Engineer: The target is the ribonuclease P protein component from Pseudomonadota.

Target sequence: MNGVPDTQPRSRFPRHKRLLTASDYQRVFQQPQKSGGRALTVLARPSGWELARLGLAIPRKQIRRAVERNRVKRLIRESFRRHQDLLRGLDVVVIGRSELAKKNTQGVFECLENHWRRVSDRCRGRGTC

Starting antibody, heavy then light variable domain, each chain numbered sequentially: VH: DVQLKQSGPGLVQPSQSLSITCTVSGFSLTSHNVHWVRQSPGKGLEWLGVINTLDRIEYNAAFISRLTISKDNSKSQVFFKMNSLQANDTGIYYCGRAYTSQRMDYWGQGTSVTVSS VL: DIQMTQTTSSLSASLGDRVTISCRASQDVEKYLNWYQQKPDGTVKLLIYYAKNLQSGVPSRFSGSGSGTDYSLTISNLEQEDIATYFCQQSLDFPYTFGGGTKLEIK

Backbone model:
Amino acid sequence: MNGVPDTQPRSRFPRHKRLLTASDYQRVFQQPQKSGGRALTVLARPSGWELARLGLAIPRKQIRRAVERNRVKRLIRESFRRHQDLLRGLDVVVIGRSELAKKNTQGVFECLENHWRRVSDRCRGRGTC
Amino acid sequence: DVQLKQSGPGLVQPSQSLSITCTVSGFSLTSHNVHWVRQSPGKGLEWLGVINTLDRIEYNAAFISRLTISKDNSKSQVFFKMNSLQANDTGIYYCGRAYTSQRMDYWGQGTSVTVSS
Amino acid sequence: DIQMTQTTSSLSASLGDRVTISCRASQDVEKYLNWYQQKPDGTVKLLIYYAKNLQSGVPSRFSGSGSGTDYSLTISNLEQEDIATYFCQQSLDFPYTFGGGTKLEIK
């Protein structure tokens, strides 16, 4: 028995994986662990929740072309999804810079993996000064 | 032994407030989250909210305008206050412990609440 | 909100039977699906978490299965103490929602 068309979309990036409000972002900005470079900055903070959540800040002033902003957002979300175990328990914000749009896909993934690990280590107390 | 012991009134007048204290033992409020759930004849089990180990709170949006959850880690107490009760708020209110997989592995005994007409 | 549906509201079975209780989610809950037992006196006990993991102290005659939107609780070798109402709950996304329950009676 085939049902009616499935109107429920299968989302790779559902709302439980996202920072949803300005307050969510502000909490990360207040006391983050940080890892930055020319292409992007990753901020992270323990949330008290089990699942990791991602917020994106890809300013038009840094990446003016919409197609490039959408490309880098897609790559960041894909990398985040692949690193859920590493990022467990963290609220994470990625801030994009103009250099990010110039990187190829492999370069973006390698950059993000390094930053994910560094902020995760710092949130667990391994990288504290 | 893990226990969650609930106190609070059983009979509430319409438009009054409900206050329940959940006193926990056998674990720390800094290591486990505490959830609130109610059971009513008309709506079954409803999740009301959670307070986590870092004092962050999530509320069911249907209740956020009249529900406050708080805790005192040093006293091992979680507080539940809901304002403006009506007859359809009659039910049994539970607190419960959770940690991984966001499961409630230990439940309080329940607080039976009747909102008289 | 993610809706949880238990289409069977009550179920009668004989001692020693194998029963299966179904639960359907309105969207993929990624195995963040728990099963609870509520006894007639109102006490509630966790049976299964993360779809198929047996909670400590729960008899091995209880088992869980499923993925995506479709989940099941199976009770083998039904015993008198299994008279209860069984609820599924998704714990993936707020608000955490429950199924309507399945009341199990022994005939």
């Amino acid at each position: 028995m085939n049902g009616v068309p499935d109107t429920q979309p299968r989302s790779r990036f559902p709302r439980h994986k996202r920072l949803l409000t300005a307050s969510d972002y502000q909490r990360v900005f207040q006391q983050p662990q940080k890892s930055g470079g020319r292409a992007l900055t990753v901020l992270a903070r323990p949330s008290g929740w089990e699942l990791a959540r991602l917020g994106l800040a890809i300013p038009r002033k840094q990446i003016r072309r919409a197609v490039e902003r959408n490309r880098v957002k897609r790559l960041i979300r894909e990398s985040f999804r692949r690193h859920q175990d590493l990022l467990r328990g963290l609220d994470v914000v990625v801030i994009g810079r103009s250099e990010l749009a110039k990187k190829n896909t492999q370069g973006v993934f390698e950059c993000l993996e390094n930053h994910w690990r560094r902020v995760s280590d710092r949130c667990r107390g391994r990288g504290t000064c | 032994d893990v226990q969650l012991k609930q106190s609070g009134p059983g009979l509430v007048q319409p438009s009054q407030s409900l206050s329940i204290t959940c006193t926990v033992s056998g674990f720390s409020l800094t290591s486990h989250n505490v959830h609130w759930v109610r059971q009513s004849p008309g709506k079954g089990l409803e999740w009301l909210g959670v307070i986590n180990t870092l004092d962050r709170i999530e509320y069911n949006a249907a209740f956020i305008s009249r529900l406050t959850i708080s805790k005192d880690n040093s006293k091992s107490q979680v507080f539940f206050k809901m304002n403006s009760l009506q007859a359809n708020d009659t039910g049994i209110y539970y607190c419960g412990r959770a940690y991984t997989s966001q499961r409630m592995d230990y439940w309080g005994q329940g607080t039976s609440v009747t909102v008289s007409s | 909100d993610i809706q949880m549906t238990q289409t069977t509201s009550s179920l009668s079975a004989s001692l020693g039977d194998r029963v299966t209780i179904s639960c359907r989610a309105s969207q993929d809950v990624e195995k963040y699906l728990n099963w609870y037992q509520q006894k007639p006196d109102g006490t509630v006990k966790l049976l299964i978490y993360y779809a198929k993991n047996l909670q400590s102290g729960v008899p091995s005659r209880f088992s869980g299965s499923g993925s995506g939107t479709d989940y099941s609780l199976t009770i083998s070798n039904l015993e008198q103490e299994d008279i209860a109402t069984y609820f599924c709950q998704q714990s993936l996304d707020f608000p955490y929602t429950f199924g309507g329950g399945t009341k199990l009676e022994i005939k």

Analyst: Structures and binding effects here are all computed, not measured: each call rests on how a structure prediction model rated the modelled interface.

Engineer: The first round pairs two light-chain mutations in CDR-L1, L:D28Q and L:Y32H. What do they do?

Analyst: Essentially nothing: predicted affinity is about level, so the starting design remains the current lead. L:Asp28 has no steady contact with the target, and neither does its glutamine replacement. L:Tyr32 only grazes target Glu50 and Leu51, whereas histidine packs against Leu51. That small gain is probably too minor to matter.

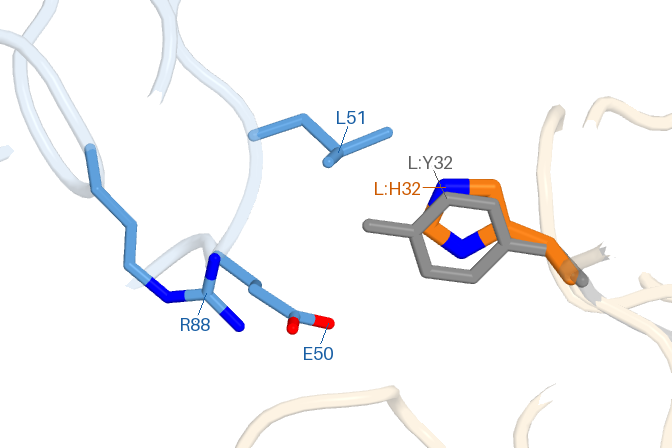
Close-up of L:Y32H near target Glu50, Leu51 and Arg88, with the old side chain gray, the new one orange and the target blue. In every panel, a dashed line is a polar contact in that particular model; only those that persist from model to model count as bonds in the text.

Engineer: Next, H:S101K in CDR-H3 together with L:L92N in CDR-L3. One adds a positive charge; the other swaps a greasy side chain for a polar one.

Analyst: The pair is expected to reduce affinity greatly, and the current lead stays. In that lead, the backbone of H:Ser101 hydrogen-bonds to target Glu50, and L:Leu92 packs against target His16. The variant gives no reliable placement, so its new contacts can't be read. Losing the nonpolar side chain at L:92 may contribute, but the two mutations can't be separated.

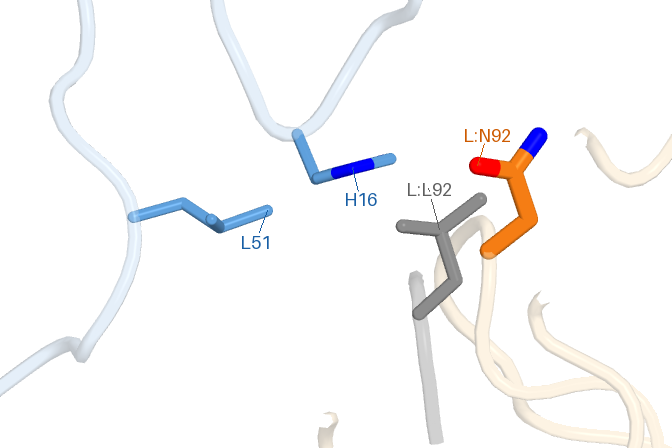
Close-up of L:L92N beside target His16 and Leu51.

Engineer: Now two CDR-H2 mutations, H:N52F and H:L54V. Does a large aromatic help at 52, with a smaller aliphatic at 54?

Analyst: The predicted effect is strongly negative, so neither is kept. The side chain of H:Asn52 hydrogen-bonds to the backbone of target Ser47 and Gly48 and also packs on Gly48 and Trp49. H:Leu54 packs on Pro46, Ser47 and Gly48. The model can't place the variant dependably, but phenylalanine has no polar group to replace asparagine's hydrogen bonds, a likely part of the problem.

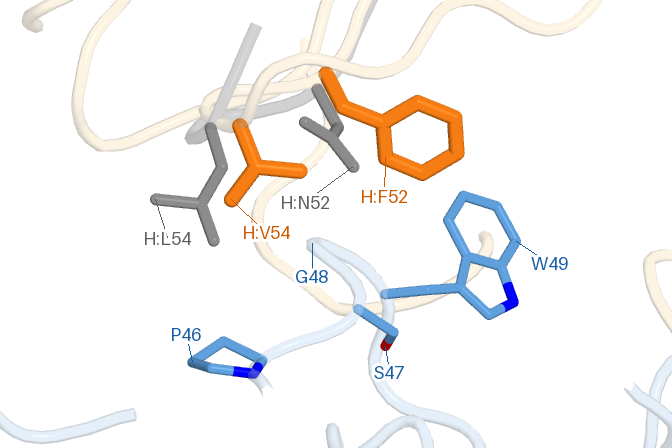
Close-up of H:N52F and H:L54V near target Pro46, Ser47, Gly48 and Trp49.

Engineer: What about H:T100R in CDR-H3 with L:L92I in CDR-L3?

Analyst: This pair is expected to enhance affinity, and both mutations carry forward into a new current lead. L:Ile92 keeps the packing on target His16 and adds Leu51, which L:Tyr32 now packs on too. H:Thr100 only grazed Glu50; its arginine replacement lies near target Arg88, a like charge that offers no obvious benefit. The extra nonpolar contact at Leu51 is the more plausible reason, though the mutations weren't tested apart.

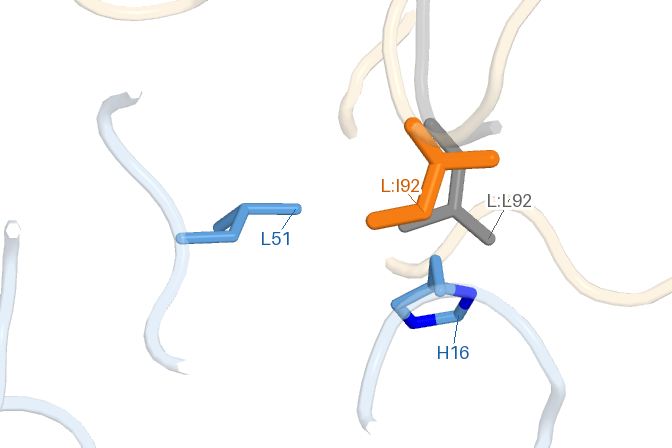
Close-up of L:L92I beside target His16 and Leu51.

Engineer: On that lead, H:I57K in CDR-H2 and H:S101L in CDR-H3. Position 101 now gets a nonpolar side chain rather than lysine.

Analyst: The predicted effect is positive, and both mutations join the current lead. The contacts don't really say why. H:Ile57 has no steady target contact, and H:Lys57 merely brushes Trp49. At 101, the backbone hydrogen bond to target Glu50 is there before and after.

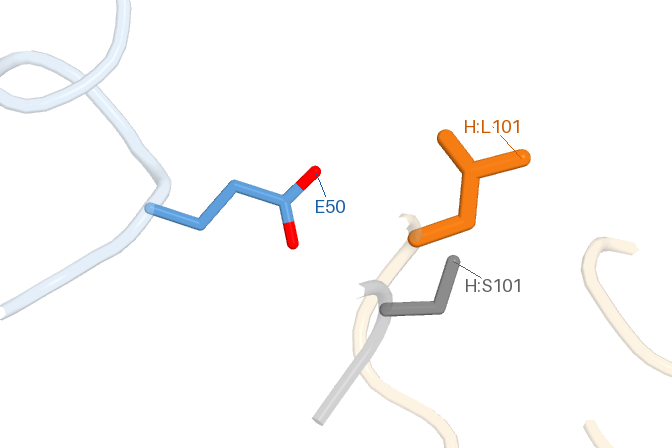
Close-up of H:S101L beside target Glu50.

Engineer: Back to H:52, this time with H:N52Q, plus H:Y99R in CDR-H3. Glutamine keeps the amide but is longer.

Analyst: Affinity is predicted to fall sharply, and the current lead is unchanged. H:Asn52 still holds the backbone of target Ser47 and Gly48 through its side chain, while H:Tyr99 has only a glancing contact with Glu50. No dependable arrangement emerges for the variant. The extra length of glutamine may disturb a close fit, but H:Y99R could share the blame.

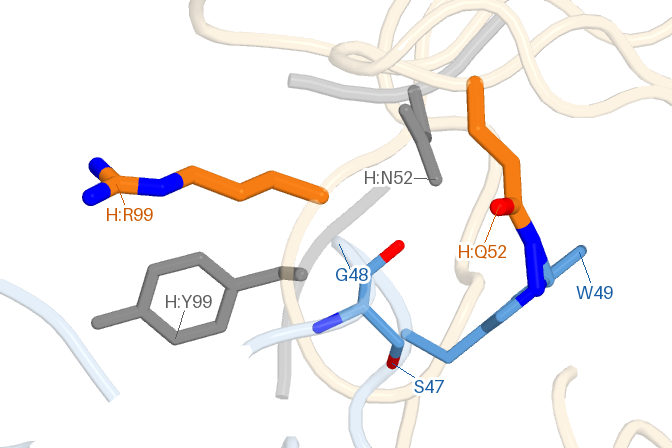
Close-up of H:N52Q and H:Y99R near target Ser47, Gly48 and Trp49.

Engineer: Then a shorter polar side chain, H:N52S, alongside H:Q102I in CDR-H3?

Analyst: Also a large predicted loss, so the lead stands. Serine is polar but shorter, and may not reach what asparagine reaches. The other position matters as well: H:Gln102 hydrogen-bonds to target Glu50 through its backbone and packs on Glu50 and Leu51. With the modelled pose unreliable, the damage can't be assigned to one mutation.

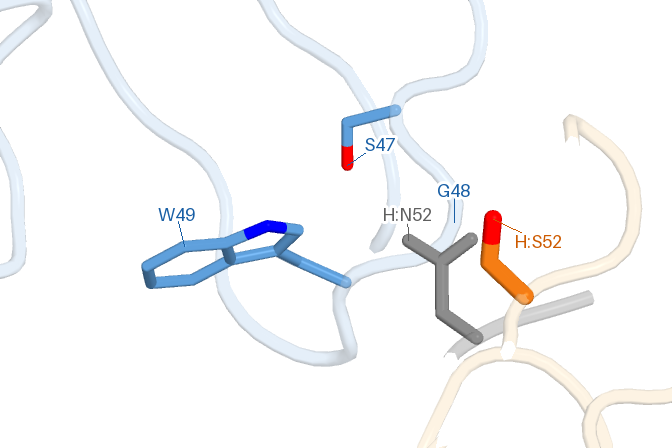
Close-up of H:N52S near target Ser47, Gly48 and Trp49.

Engineer: Next come H:R56Y in CDR-H2 and H:L101V in CDR-H3. The first trades a positive charge for an aromatic ring.

Analyst: A marked drop in affinity is expected, and both are dropped. H:Arg56 forms salt bridges with target Asp24 and Asp91, hydrogen-bonds to the backbone of Ser47, and packs on Arg27 and Trp49. Tyrosine keeps only the packing on Arg27. Losing the positive charge that pairs with the two aspartates is the likeliest reason. H:Val101 retains the backbone bond to Glu50, although neighbouring H:Gln102 loses its own.

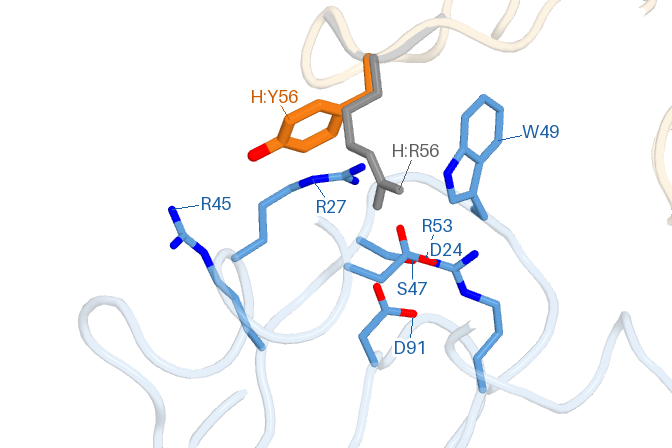
Close-up of H:R56Y near target Asp24, Arg27, Arg45, Ser47, Trp49, Arg53 and Asp91.

Engineer: Now H:R100K, which preserves charge, and L:I92A, which shrinks the side chain in CDR-L3.

Analyst: Together they are predicted to weaken binding badly, leaving the lead as it was. L:Ile92 packs on target His16; L:Ala92 has only a backbone hydrogen bond to it. Packing by L:Asp93 on His16 and by H:Gln102 on Glu50 goes too, as does the hydrogen bond from L:Glu30 to His16. H:Lys100 just skims Glu50. Alanine probably leaves too little nonpolar surface, though H:R100K came with it.

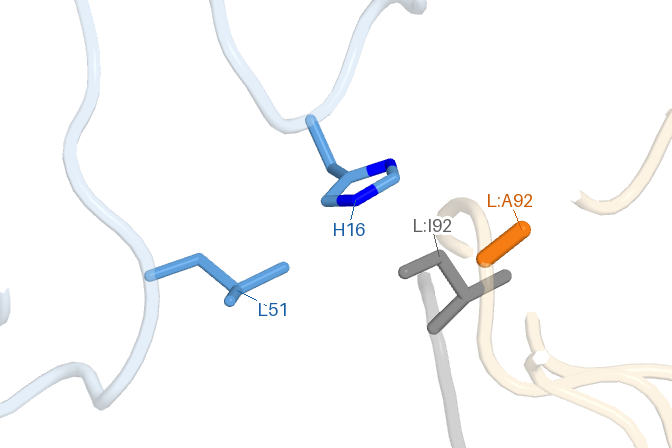
Close-up of L:I92A beside target His16 and Leu51.

Engineer: The same L:I92A, now with L:E30V in CDR-L1. Does removing a negative charge there matter?

Analyst: The predicted effect is heavily negative, and the current lead holds. L:Glu30 hydrogen-bonds to target His16 and forms a salt bridge with Lys17; valine makes no steady contact. L:Ala92 barely meets His16. New packing by H:Leu54 on Pro46 and H:Arg100 on Glu50 doesn't compensate. Valine can't pair with Lys17's charge, a probable cost on top of whatever alanine does.

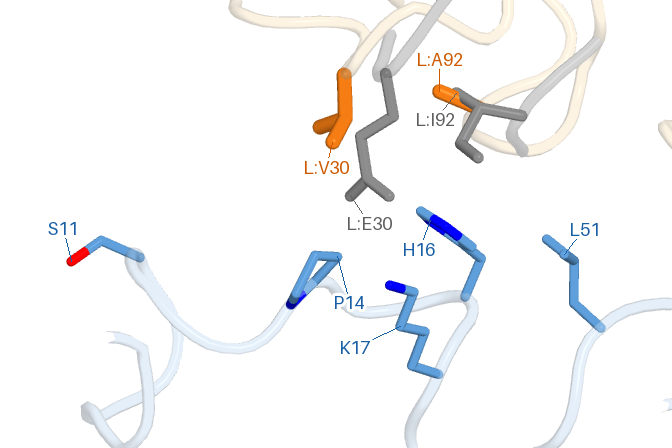
Close-up of L:E30V and L:I92A near target Ser11, Pro14, His16, Lys17 and Leu51.

Engineer: And L:I92A with H:Q102R? Arginine could in principle attract target Glu50.

Analyst: Affinity is again expected to drop steeply; neither mutation is adopted. H:Gln102 supplies a backbone hydrogen bond to Glu50 plus packing on Glu50 and Leu51, and the model finds no trustworthy placement for the variant. An opposite charge evidently doesn't rescue this pair in the prediction. Alanine's small size is a plausible contributor, but the share owed to H:Q102R is unknown.

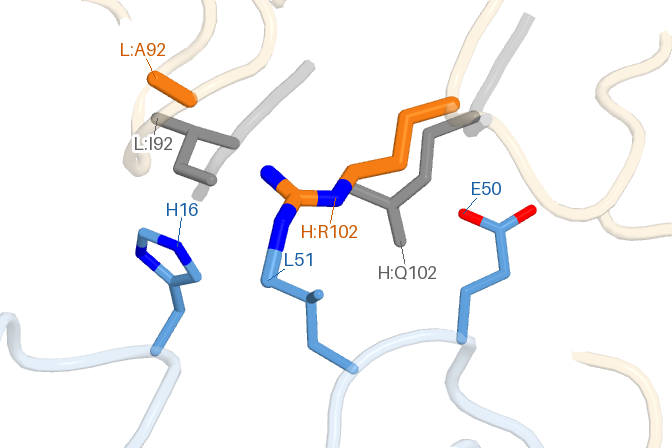
Close-up of H:Q102R and L:I92A near target His16, Glu50 and Leu51.

Engineer: Next, H:Y99T in CDR-H3 and L:F94Y in CDR-L3. The second adds just a hydroxyl to the ring.

Analyst: Even so, the pair is predicted to cost a great deal, and the lead doesn't change. L:Phe94 packs on target Trp49, while L:Tyr94 only touches Arg15 and Trp49 lightly. The hydrogen bond from L:Glu30 to His16 also disappears. H:99 has a marginal contact with Glu50 either way. The added polar group may suit the Trp49 contact poorly, though H:Y99T isn't ruled out.

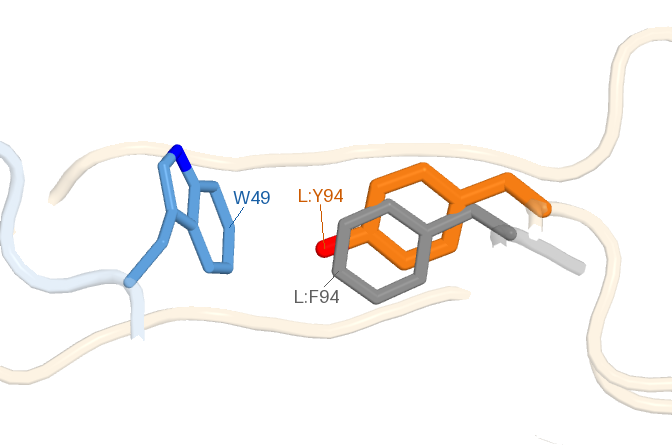
Close-up of L:F94Y beside target Trp49.

Engineer: What of H:A98Q in CDR-H3 with L:N53K in CDR-L2?

Analyst: This combination is expected to improve affinity, and both mutations enter the current lead. The contacts offer no clear explanation. H:Gln98 just reaches target Glu50, where alanine had no steady contact, and L:53 has none before or after. H:Arg56 even loses its packing on Trp49.

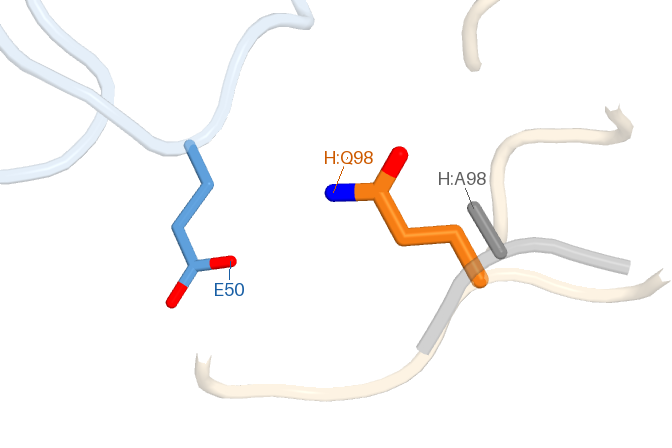
Close-up of H:A98Q beside target Glu50.

Engineer: Now H:R100P in CDR-H3 and L:I92V in CDR-L3. Valine is a milder cut than alanine.

Analyst: Predicted affinity is roughly unchanged, so the current lead is retained. L:Val92 still packs on target His16, and H:100 brushes Glu50 as either arginine or proline. H:Gln98 gains a hydrogen bond to Glu50, without a visible net benefit. Valine presumably keeps enough branched, nonpolar bulk to do isoleucine's job.

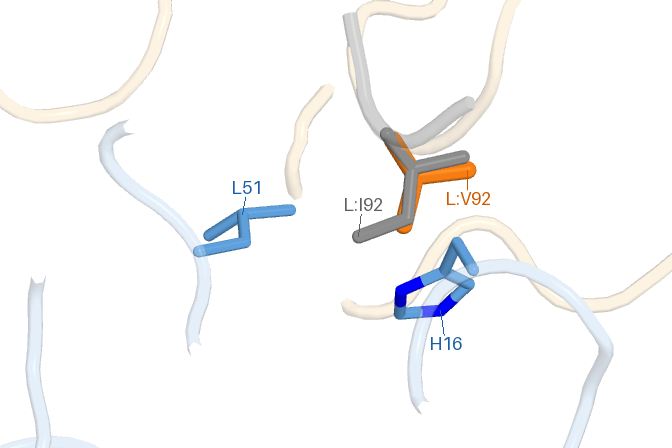
Close-up of L:I92V beside target His16 and Leu51.

Engineer: Next, H:L54H in CDR-H2 and L:F94L in CDR-L3. One adds polarity; the other removes an aromatic ring.

Analyst: A severe loss of affinity is predicted, and the lead survives. L:Phe94 packs on target Trp49 and hydrogen-bonds to Arg15 through its backbone; L:Leu94 has no steady contact. H:His54 keeps packing on Gly48 but not Ser47. H:Arg56 regains Trp49, yet that isn't enough. The missing aromatic ring is a likely factor, with H:L54H possibly adding to it.

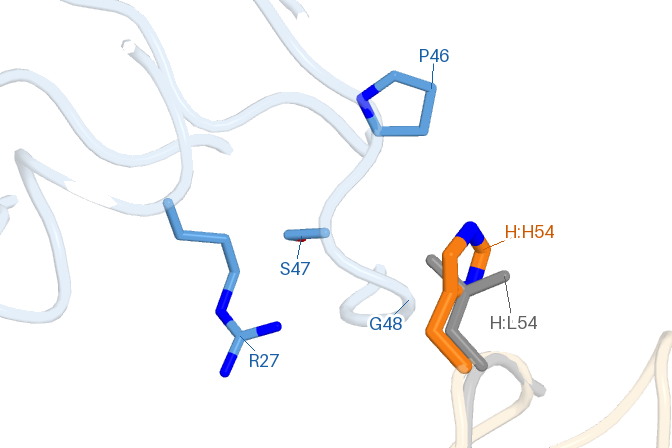
Close-up of H:L54H near target Arg27, Pro46, Ser47 and Gly48.

Engineer: H:N52Q returns on this newer lead, with H:N33Y in CDR-H1. Is it any better tolerated?

Analyst: No, the predicted effect is strongly negative, and the current lead stays put. The side chains of H:Asn33 and H:Asn52 both hydrogen-bond to the backbone of target Gly48, and H:Asn52 also bonds to that of Ser47. The variant's pose is unreliable. Larger side chains at both positions may crowd this polar contact, but their effects can't be split.

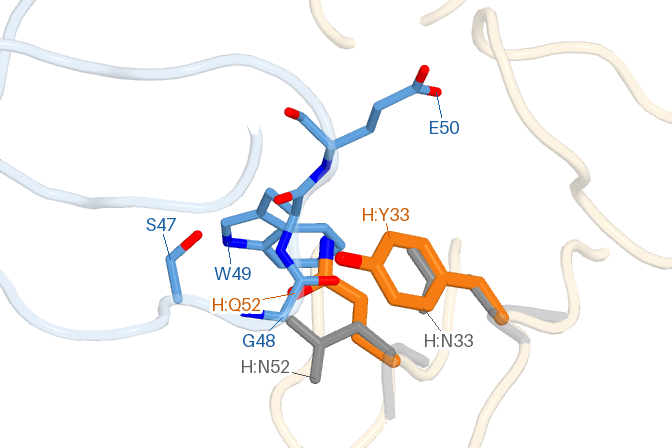
H:N33Y and H:N52Q laid onto the earlier design's pose, near target Ser47, Gly48, Trp49 and Glu50.

Engineer: So which design comes out on top?

Analyst: The lead set by H:A98Q and L:N53K. It also carries H:T100R, L:L92I, H:I57K and H:S101L, and its predicted affinity is far better than the starting antibody's.

Final antibody, heavy then light variable domain: VH: DVQLKQSGPGLVQPSQSLSITCTVSGFSLTSHNVHWVRQSPGKGLEWLGVINTLDRKEYNAAFISRLTISKDNSKSQVFFKMNSLQANDTGIYYCGRQYRLQRMDYWGQGTSVTVSS VL: DIQMTQTTSSLSASLGDRVTISCRASQDVEKYLNWYQQKPDGTVKLLIYYAKKLQSGVPSRFSGSGSGTDYSLTISNLEQEDIATYFCQQSIDFPYTFGGGTKLEIK

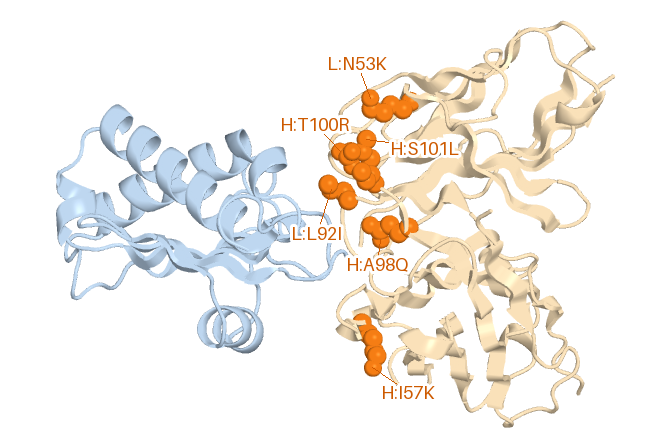
The whole final complex, with the target pale blue, the binder pale orange and the side chains that differ from the start shown as orange spheres.

Engineer: What does this target want from a binder?

Analyst: The predictions favor small, polar asparagines at H:33 and H:52, facing the backbone of target Ser47 and Gly48. Every replacement tried at H:52 (phenylalanine, glutamine, serine) comes with a large predicted loss, always alongside another mutation. At H:56, arginine suits nearby Asp91, despite lying close to Arg27 and Arg53.

On the light chain, L:94 favors phenylalanine against Trp49; tyrosine and leucine both appear in much weaker pairs. L:92 favors a branched nonpolar side chain against His16. Isoleucine and valine hold up, while alanine and asparagine occur only in poor combinations. Negative charges at L:30 and L:93 suit the basic stretch of Arg15, His16 and Lys17, though only L:30 was tested.

H:Leu54 and H:Gln102 look worth keeping, with the same doubt about paired mutations. H:101 accepts leucine and contacts Glu50 through its backbone, while H:100 seems permissive, since proline there does about as well as arginine. Above all, avoid trading away the asparagine contacts, the arginine at H:56 or the nonpolar light-chain packing for a new contact elsewhere: in these predictions, such gains don't make up the loss.